Editing a nanobody against a DUF5615 domain-containing protein

The target is a DUF5615 domain-containing protein from Acidobacteriota: MARLFFDEPLSEELCESVADIFPGSLHVRLLGHGGASDTAVWELARTHGCLLVSKDEDFHRLSVLRGAPPKFMWIRLGNCSTRDVDQLLRLRRDDIVTFDEQDEATVLELL

The binder is a nanobody, numbered sequentially along its chain, and starts as: QVQLVESGGGVVQAGGSLRLSCAASGSSFSILRMAWYRQAPGNVRRLVAAILSEDGLTNYEDSVRGRFTISRDNAENTVSLQMNSLKPEDTAIYYCNVIYRAIGIRLNFNSWGQGTQVTVSS

Modelled complex:
């Protein structure tokens, strides 16, 4: 079952709003790691076995340099609300599940 | 899909050197990173060295820094690992890995070679 790990700029509310389709999803601030560096966030997503979710291209660079795990879901919406992110995750649910279930793909761009 | 062909493994005495080579082939892809991983008996596969295609930035495992050099030939899509001052601890199966992007697809992929054995005897 896919579990998401939300980076700090994304709303903590996403954990509950997607709980029906991605139960057990985490947010860096709810884990008590607010203000963590990109490398610390990367490592937290890895150790929790989650798909890392962020808008930040620095995580794309980390994925390319270090490889998976974690796999990275790159939100490419531009200027958007938490509601827009929630709707995107719901719209792309099947793609996210497929992405989670295989080891060949390392980054999924969502827009 | 990217296919990888590895070569250069073998048996060498401690203090010796080996050069591993890996060529990537296939159509309609852009390589983002080439790397070498290794797996010693009873251990998980771990990154040894990586080189980014865009700017040639390299990353090394601490235990090989200063002894191993990763390099890339962009024209041939070939990555090499020069391994100097080899130690028995370097004995492992070495795997070539690439991260690539297929043209027109919003996914990054990785591909693995079949592995080449490196054995360092005392």
């Amino acid at each position: 079952m896919a579990r998401l790990f939300f980076d700090e700029p994304l709303s903590e509310e996403l954990c509950e709003s997607v709980a029906d389709i991605f139960p057990g999803s985490l947010h860096v601030r709810l884990l008590g790691h607010g203000g963590a560096s990109d490398t610390a966030v990367w490592e937290l997503a890895r150790t929790h076995g989650c798909l890392l979710v962020s808008k930040d291209e620095d995580f794309h660079r980390l994925s390319v340099l270090r490889g998976a795990p974690p796999k990275f879901m790159w939100i490419r919406l531009g200027n958007c609300s938490t509601r827009d992110v929630d709707q995107l995750l719901r719209l792309r649910r099947d793609d996210i599940v497929t992405f989670d279930e295989q080891d060949e793909a390392t980054v999924l761009e969502l827009l | 899909q990217v296919q990888l062909v590895e070569s250069g493994g073998g048996v060498v005495q401690a203090g010796g050197s080996l050069r591993l080579s890996c060529a990537a082939s296939g159509s309609s892809f852009s390589i983002l990173r080439m790397a070498w991983y290794r797996q010693a008996p009873g251990n998980v596969r771990r990154l040894v060295a990586a080189i980014l295609s865009e700017d040639g930035l390299t990353n090394y495992e601490d235990s090989v820094r200063g002894r191993f050099t990763i390099s890339r030939d962009n024209a041939e899509n070939t990555v090499s690992l020069q391994m100097n001052s080899l130690k028995p601890e370097d004995t492992a199966i070495y795997y070539c890995n690439v991260i690539y992007r297929a043209i027109g697809i919003r996914l990054n992929f990785n591909s693995w070679g079949q592995g080449t054995q490196v054995t360092v005897s005392s």

All structures and binding effects described here are inferred by computation, not observed.

Problem: Binder Asn110, in CDR3, hydrogen-bonds to the backbone of target Asp103 and Glu104 and lies against Thr106. What does N110Q do?

Solution: Predicted affinity increases, and this mutant becomes the incumbent. Gln110 keeps the backbone pairing with Glu104 and the Thr106 contact but loses the other hydrogen bonds. Binder Leu107 now reaches target Phe99, so better loop packing may be responsible.

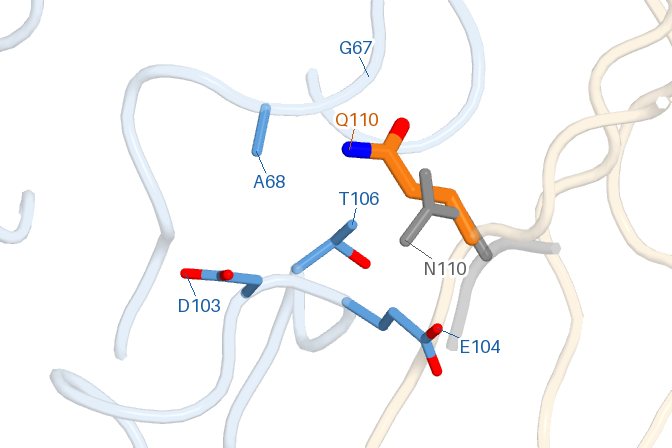
N110Q near target Asp103, Glu104 and Thr106, with the old side chain gray, the new one orange and target residues blue. Throughout, dashed lines are the polar contacts of just the one model drawn; some don't hold up in repeat predictions, and the text doesn't count them.

Problem: Binder Leu57, in CDR2, only grazes target Arg61. How does L57E fare?

Solution: Predicted affinity is essentially unchanged, and the incumbent stays. Glu57 forms a salt bridge with Arg61, but the cost of drawing both charges out of water may cancel the gain.

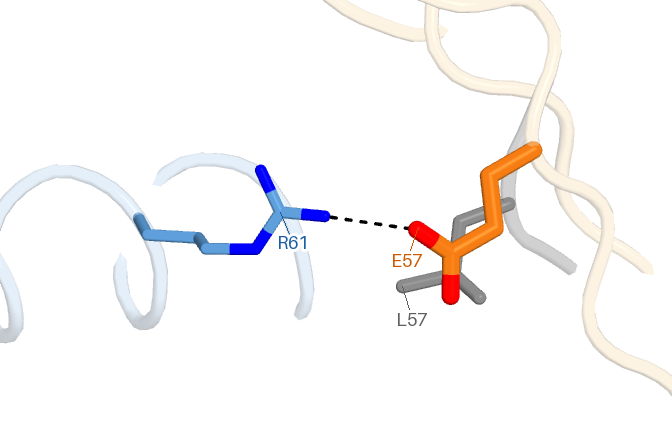
L57E with target Arg61.

Problem: Binder Ile99, in CDR3, rests on target Val64. What follows from I99Y?

Solution: Predicted affinity falls sharply, so Ile99 stays. Tyrosine leaves Val64, contacts target Gly67 and Thr106, and hydrogen-bonds to the Ala68 backbone. The ring probably fits poorly where a compact side chain sat.

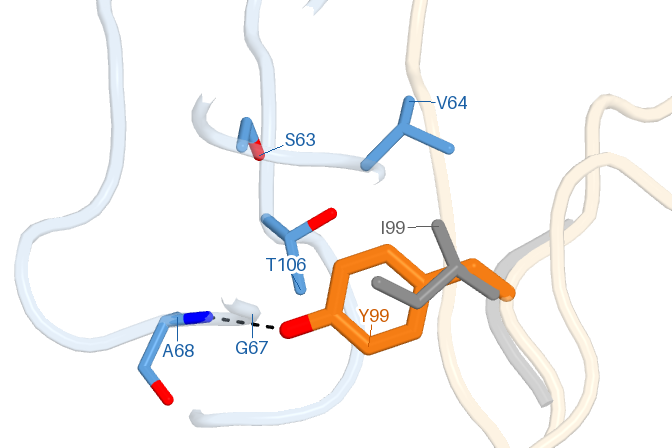
I99Y among target Val64, Gly67, Ala68 and Thr106.

Problem: Binder Asn108, in CDR3, hydrogen-bonds to target His60, touches Val107, and pairs through its backbone with Thr106 and Val107. What happens with N108G?

Solution: The edit is predicted to be tolerated, without displacing the incumbent. The side-chain contacts vanish, but the backbone pairing survives and may be what matters most. New CDR2 contacts with target Arg61 and Leu65 could also compensate.

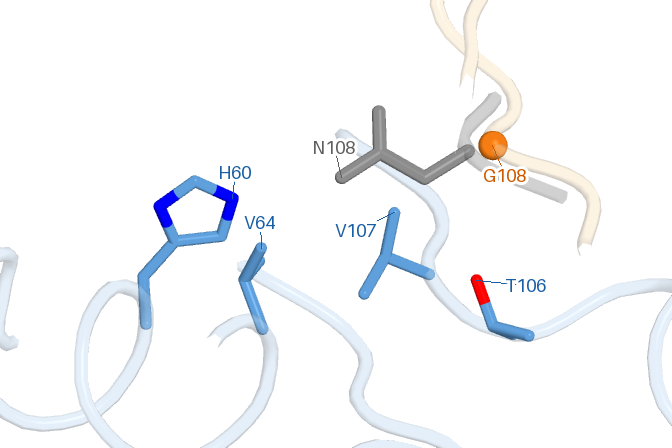
N108G near target His60, Thr106 and Val107.

Problem: Binder Arg33, in CDR1, lies against target Val64 and Leu65 and hydrogen-bonds to their backbone. What is the effect of R33P?

Solution: It is predicted to be severely damaging and is dropped. The mutant cannot be placed reliably on the target. Proline cannot donate arginine's hydrogen bonds and may also distort the binder's backbone.

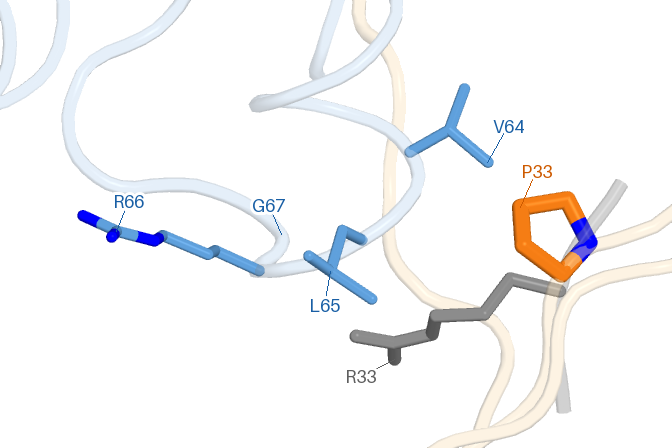
R33P laid onto the earlier design's pose, beside target Val64 and Leu65.

Problem: Binder Leu32, in CDR1, touches target Val64. In CDR3, Leu107 touches target Phe99 and Leu108, and Phe109 touches target Glu104. What do L32Y, L107I and F109Y do together?

Solution: Predicted affinity holds about level, and none is kept. Each new side chain retains its predecessor's partners, and Tyr109 adds target Ala105. The packing seems largely preserved, though opposing effects could cancel.

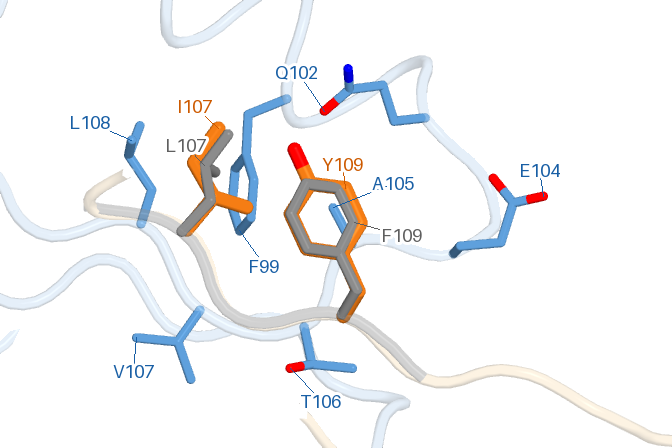
L107I and F109Y near target Phe99, Glu104, Ala105 and Leu108.

Problem: Binder Ala50, in CDR2, makes only glancing contact with target Leu65. What about A50P?

Solution: This mutant is predicted to bind more tightly and becomes the incumbent. Pro50 likewise only brushes Leu65, so the contacts do not explain the gain. Proline may stiffen the backbone in a useful shape.

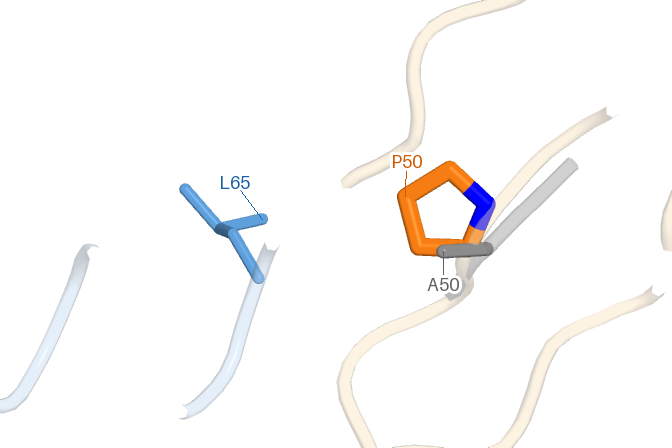
A50P beside target Leu65.

Problem: Binder Leu32 sits against target Val64. How does L32K compare?

Solution: The edit is predicted to weaken binding and is set aside. Lysine still touches Val64, but its charge finds no partner on the target. This nonpolar spot probably suits leucine better, and perhaps tyrosine too.

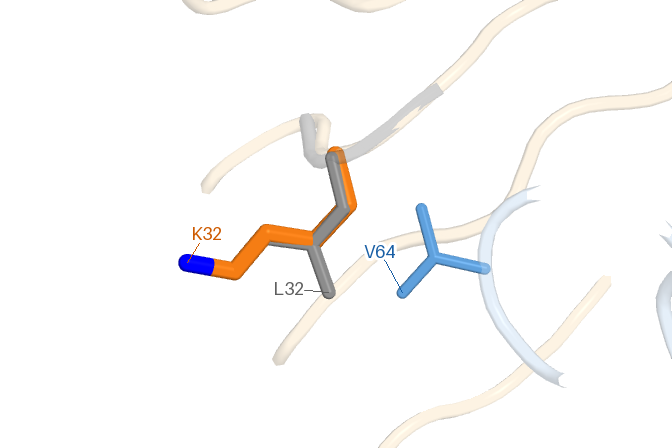
L32K beside target Val64.

Problem: With Pro50 in place, binder Ile99 still rests on target Val64. What does I99Y do in this setting?

Solution: Predicted affinity again decreases steeply, and the incumbent stands. Tyr99 hydrogen-bonds to target Ser63 and Thr106 and touches Val64 and Gly67. However, binder Arg33 loses its packing against target Leu65, and binder Leu107 loses target Phe99. The ring may gain its contacts by pushing neighbors out of place.

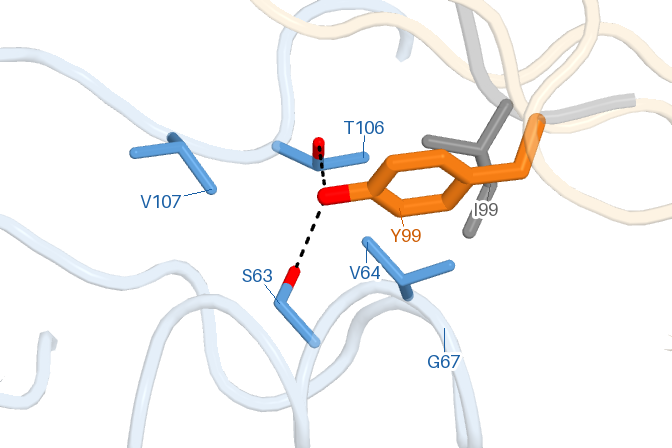
I99Y among target Ser63, Val64, Gly67 and Thr106.

Problem: Binder Asn108 bonds to target His60 and pairs with the strand at Thr106 and Val107. What comes of N108F?

Solution: The mutant is predicted to bind more weakly, so Asn108 remains. Phenylalanine keeps the backbone pairing and contacts target His60, Val107 and Glu109, but loses the hydrogen bond to His60. Since glycine also loses that bond and is tolerated, nonpolar bulk beside polar residues is the likelier problem.

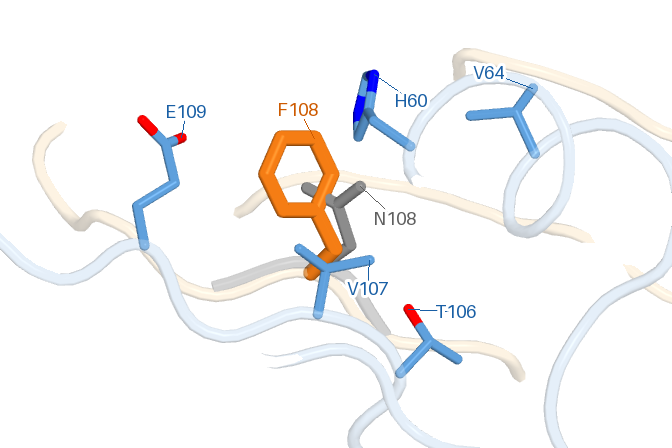
N108F near target His60, Val107 and Glu109.

Problem: Binder Ile99 touches target Val64, and binder Asn108 bonds to target His60. Binder Arg106, in CDR3, forms a salt bridge and a backbone pairing with target Glu109, touches Leu111, and sits near the like charge of Arg76. What do I99Y, R106G and N108T do together?

Solution: Predicted affinity falls, and the incumbent is unchanged. Gly106 keeps only the backbone pairing, and Thr108 loses His60. Tyr99 spreads to target Gly67, Ala68 and Thr106, while binder Arg33 lets go of target Leu65. Tyrosine is a suspect, given its results alone, but the effects cannot be separated.

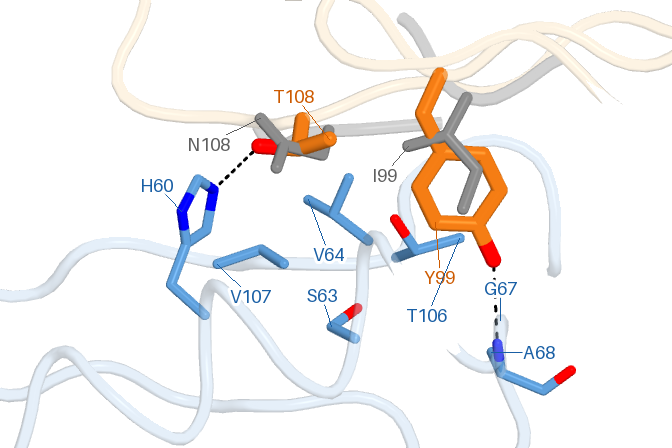
N108T and I99Y near target His60, Val64, Gly67 and Thr106.

Problem: Binder Ile99 touches target Val64, binder Arg101 in CDR3 forms a salt bridge with target Glu109, and binder Leu107 touches target Phe99 and Leu108. How does a mutant with I99F, R101K and L107N fare?

Solution: It is predicted to bind far more weakly and is discarded. Lys101 keeps the salt bridge, while Asn107 loses target Phe99. The new ring at binder position 99 spreads over target Ser63, Val64, Gly67 and Thr106. Binder Arg33 releases target Leu65, and binder Arg106 loses its backbone pairing. Aromatic crowding is plausible, though not isolated here.

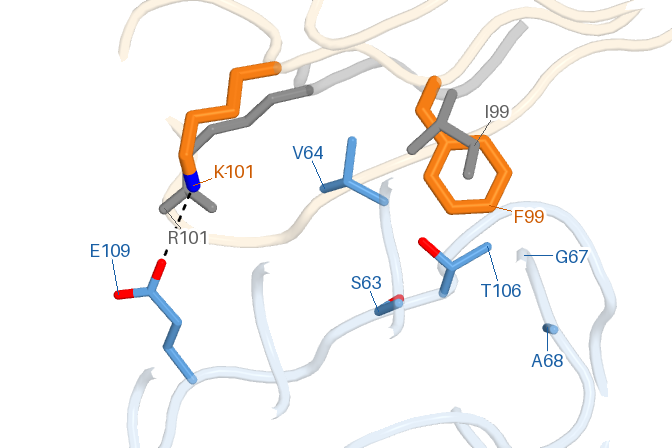
I99F and R101K near target Ser63, Val64, Thr106 and Glu109.

Problem: In the incumbent, binder Leu57 now skims target Leu65. What does L57E do here?

Solution: Predicted affinity hardly moves, and the edit is left out. Glu57 bridges to target Arg61 and packs against Leu65, while binder Gln110 loses a hydrogen bond it has been making to the target's Ala68 backbone. Again the salt bridge seems to offer little net benefit.

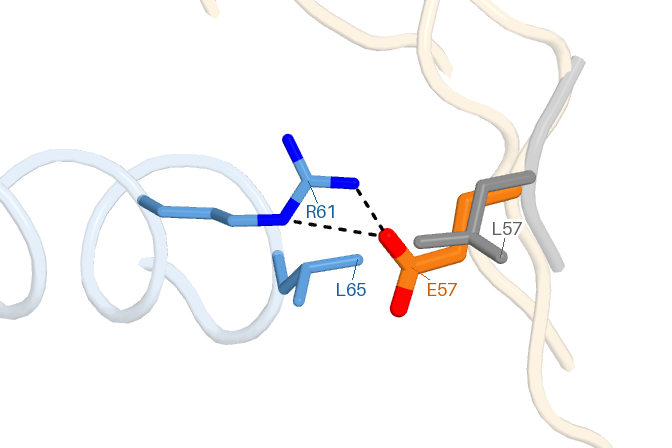
L57E with target Arg61 and Leu65.

Problem: Binder Pro50 brushes target Leu65, and binder Ile99 rests on target Val64. Binder Gln110 bonds to the backbone of target Ala68 and Glu104 and touches Thr106. What follows from P50K, I99L and Q110L?

Solution: The combination is predicted to be severely damaging, and none of it is kept. No trustworthy binding arrangement emerges. A charge near Leu65, altered branching against Val64 or the loss of glutamine's amide could each contribute.

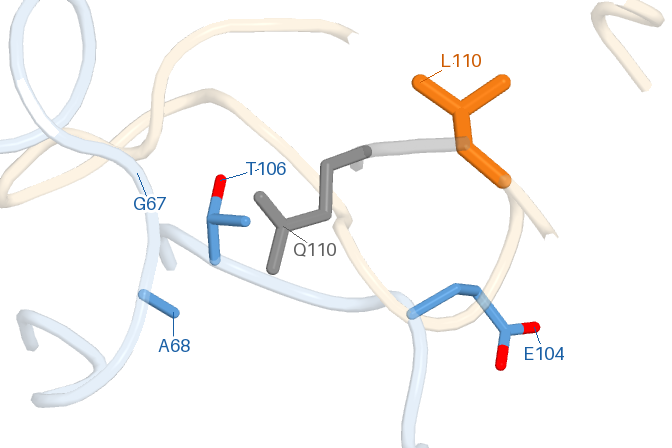
Q110L laid onto the earlier design's pose, near target Ala68, Glu104 and Thr106.

Problem: Binder Leu107 touches target Phe99 and Leu108, binder Asn108 bonds to target His60 and the adjacent strand, and binder Phe109 touches target Glu104 and Ala105. What do L107G, N108D and F109L do together?

Solution: They are predicted to strengthen binding, and this mutant becomes the incumbent. Gly107 gives up leucine's packing, Asp108 keeps the His60 bond and backbone pairing, and Leu109 stays on Ala105. Binder Arg106 moves clear of target Arg76, and binder Gln110 trades target Ala68 for the Asp103 backbone. A slimmer loop may settle better, and aspartate may suit histidine, but no one edit can take the credit.

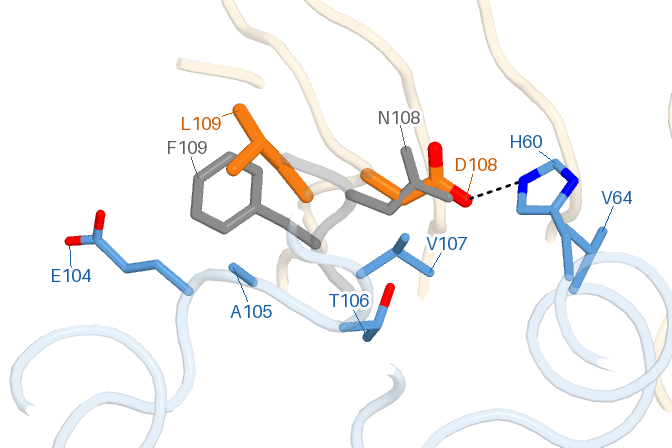
N108D and F109L near target His60, Ala105, Thr106 and Val107.

Problem: Binder Leu32 touches target Val64. Binder Arg106 pairs with the backbone of target Glu109 and touches Leu111, and binder Asp108 bonds to target His60 and the strand. What is the effect of L32Y, R106Y and D108I?

Solution: Predicted affinity decreases drastically, and the incumbent holds. The position of this mutant on the target is uncertain. Tyr32 is tolerated in an earlier combination, so suspicion leans toward the CDR3 edits, with Ile108 echoing the nonpolar bulk of Phe108.

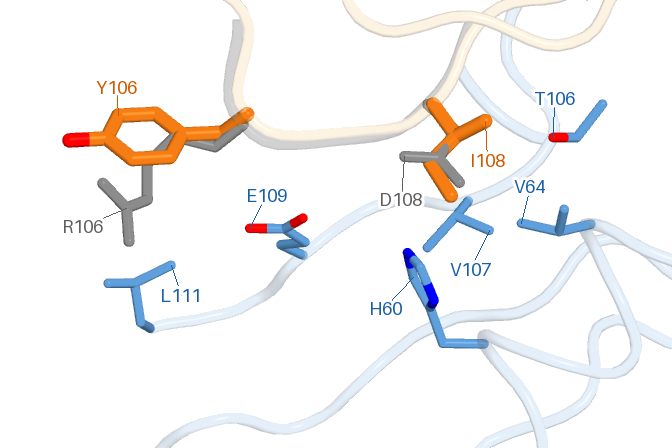
D108I and R106Y near target His60, Val107, Glu109 and Leu111.

The best design carries A50P, L107G, N108D, F109L and N110Q. It has a confidently modelled interface and is predicted to bind far more tightly than the starting nanobody: QVQLVESGGGVVQAGGSLRLSCAASGSSFSILRMAWYRQAPGNVRRLVAPILSEDGLTNYEDSVRGRFTISRDNAENTVSLQMNSLKPEDTAIYYCNVIYRAIGIRGDLQSWGQGTQVTVSS

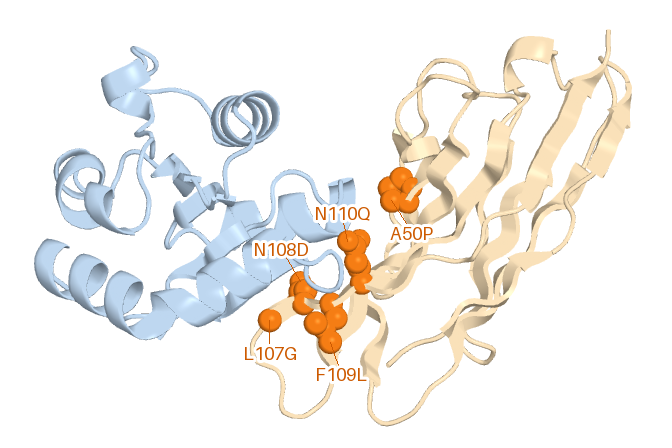
The final complex, with the target pale blue, the binder pale orange and side chains that differ from the start as orange spheres.

The predictions favor a binder that holds two parts of this target. One is the helical patch at Val64 and Leu65, covered by binder Leu32, Leu52 and a compact Ile99, with Arg33 bonding to the target's backbone. Proline is favored at nearby binder position 50. The other is the stretch from target Glu104 to Glu109, which pairs with the CDR3 backbone at binder positions 106, 108 and 110. There the predictions favor glutamine at 110 and a small or polar residue at 108, facing target His60. Gly107, Asp108 and Leu109 are supported as a set, and a positive side chain at binder position 101 maintains the salt bridge to target Glu109.

The predictions disfavor aromatic rings at binder position 99, nonpolar bulk at 108, lysine at 32 and proline at 33. A salt bridge to target Arg61 brings no clear predicted gain, and added contacts appear to count for less than a good fit.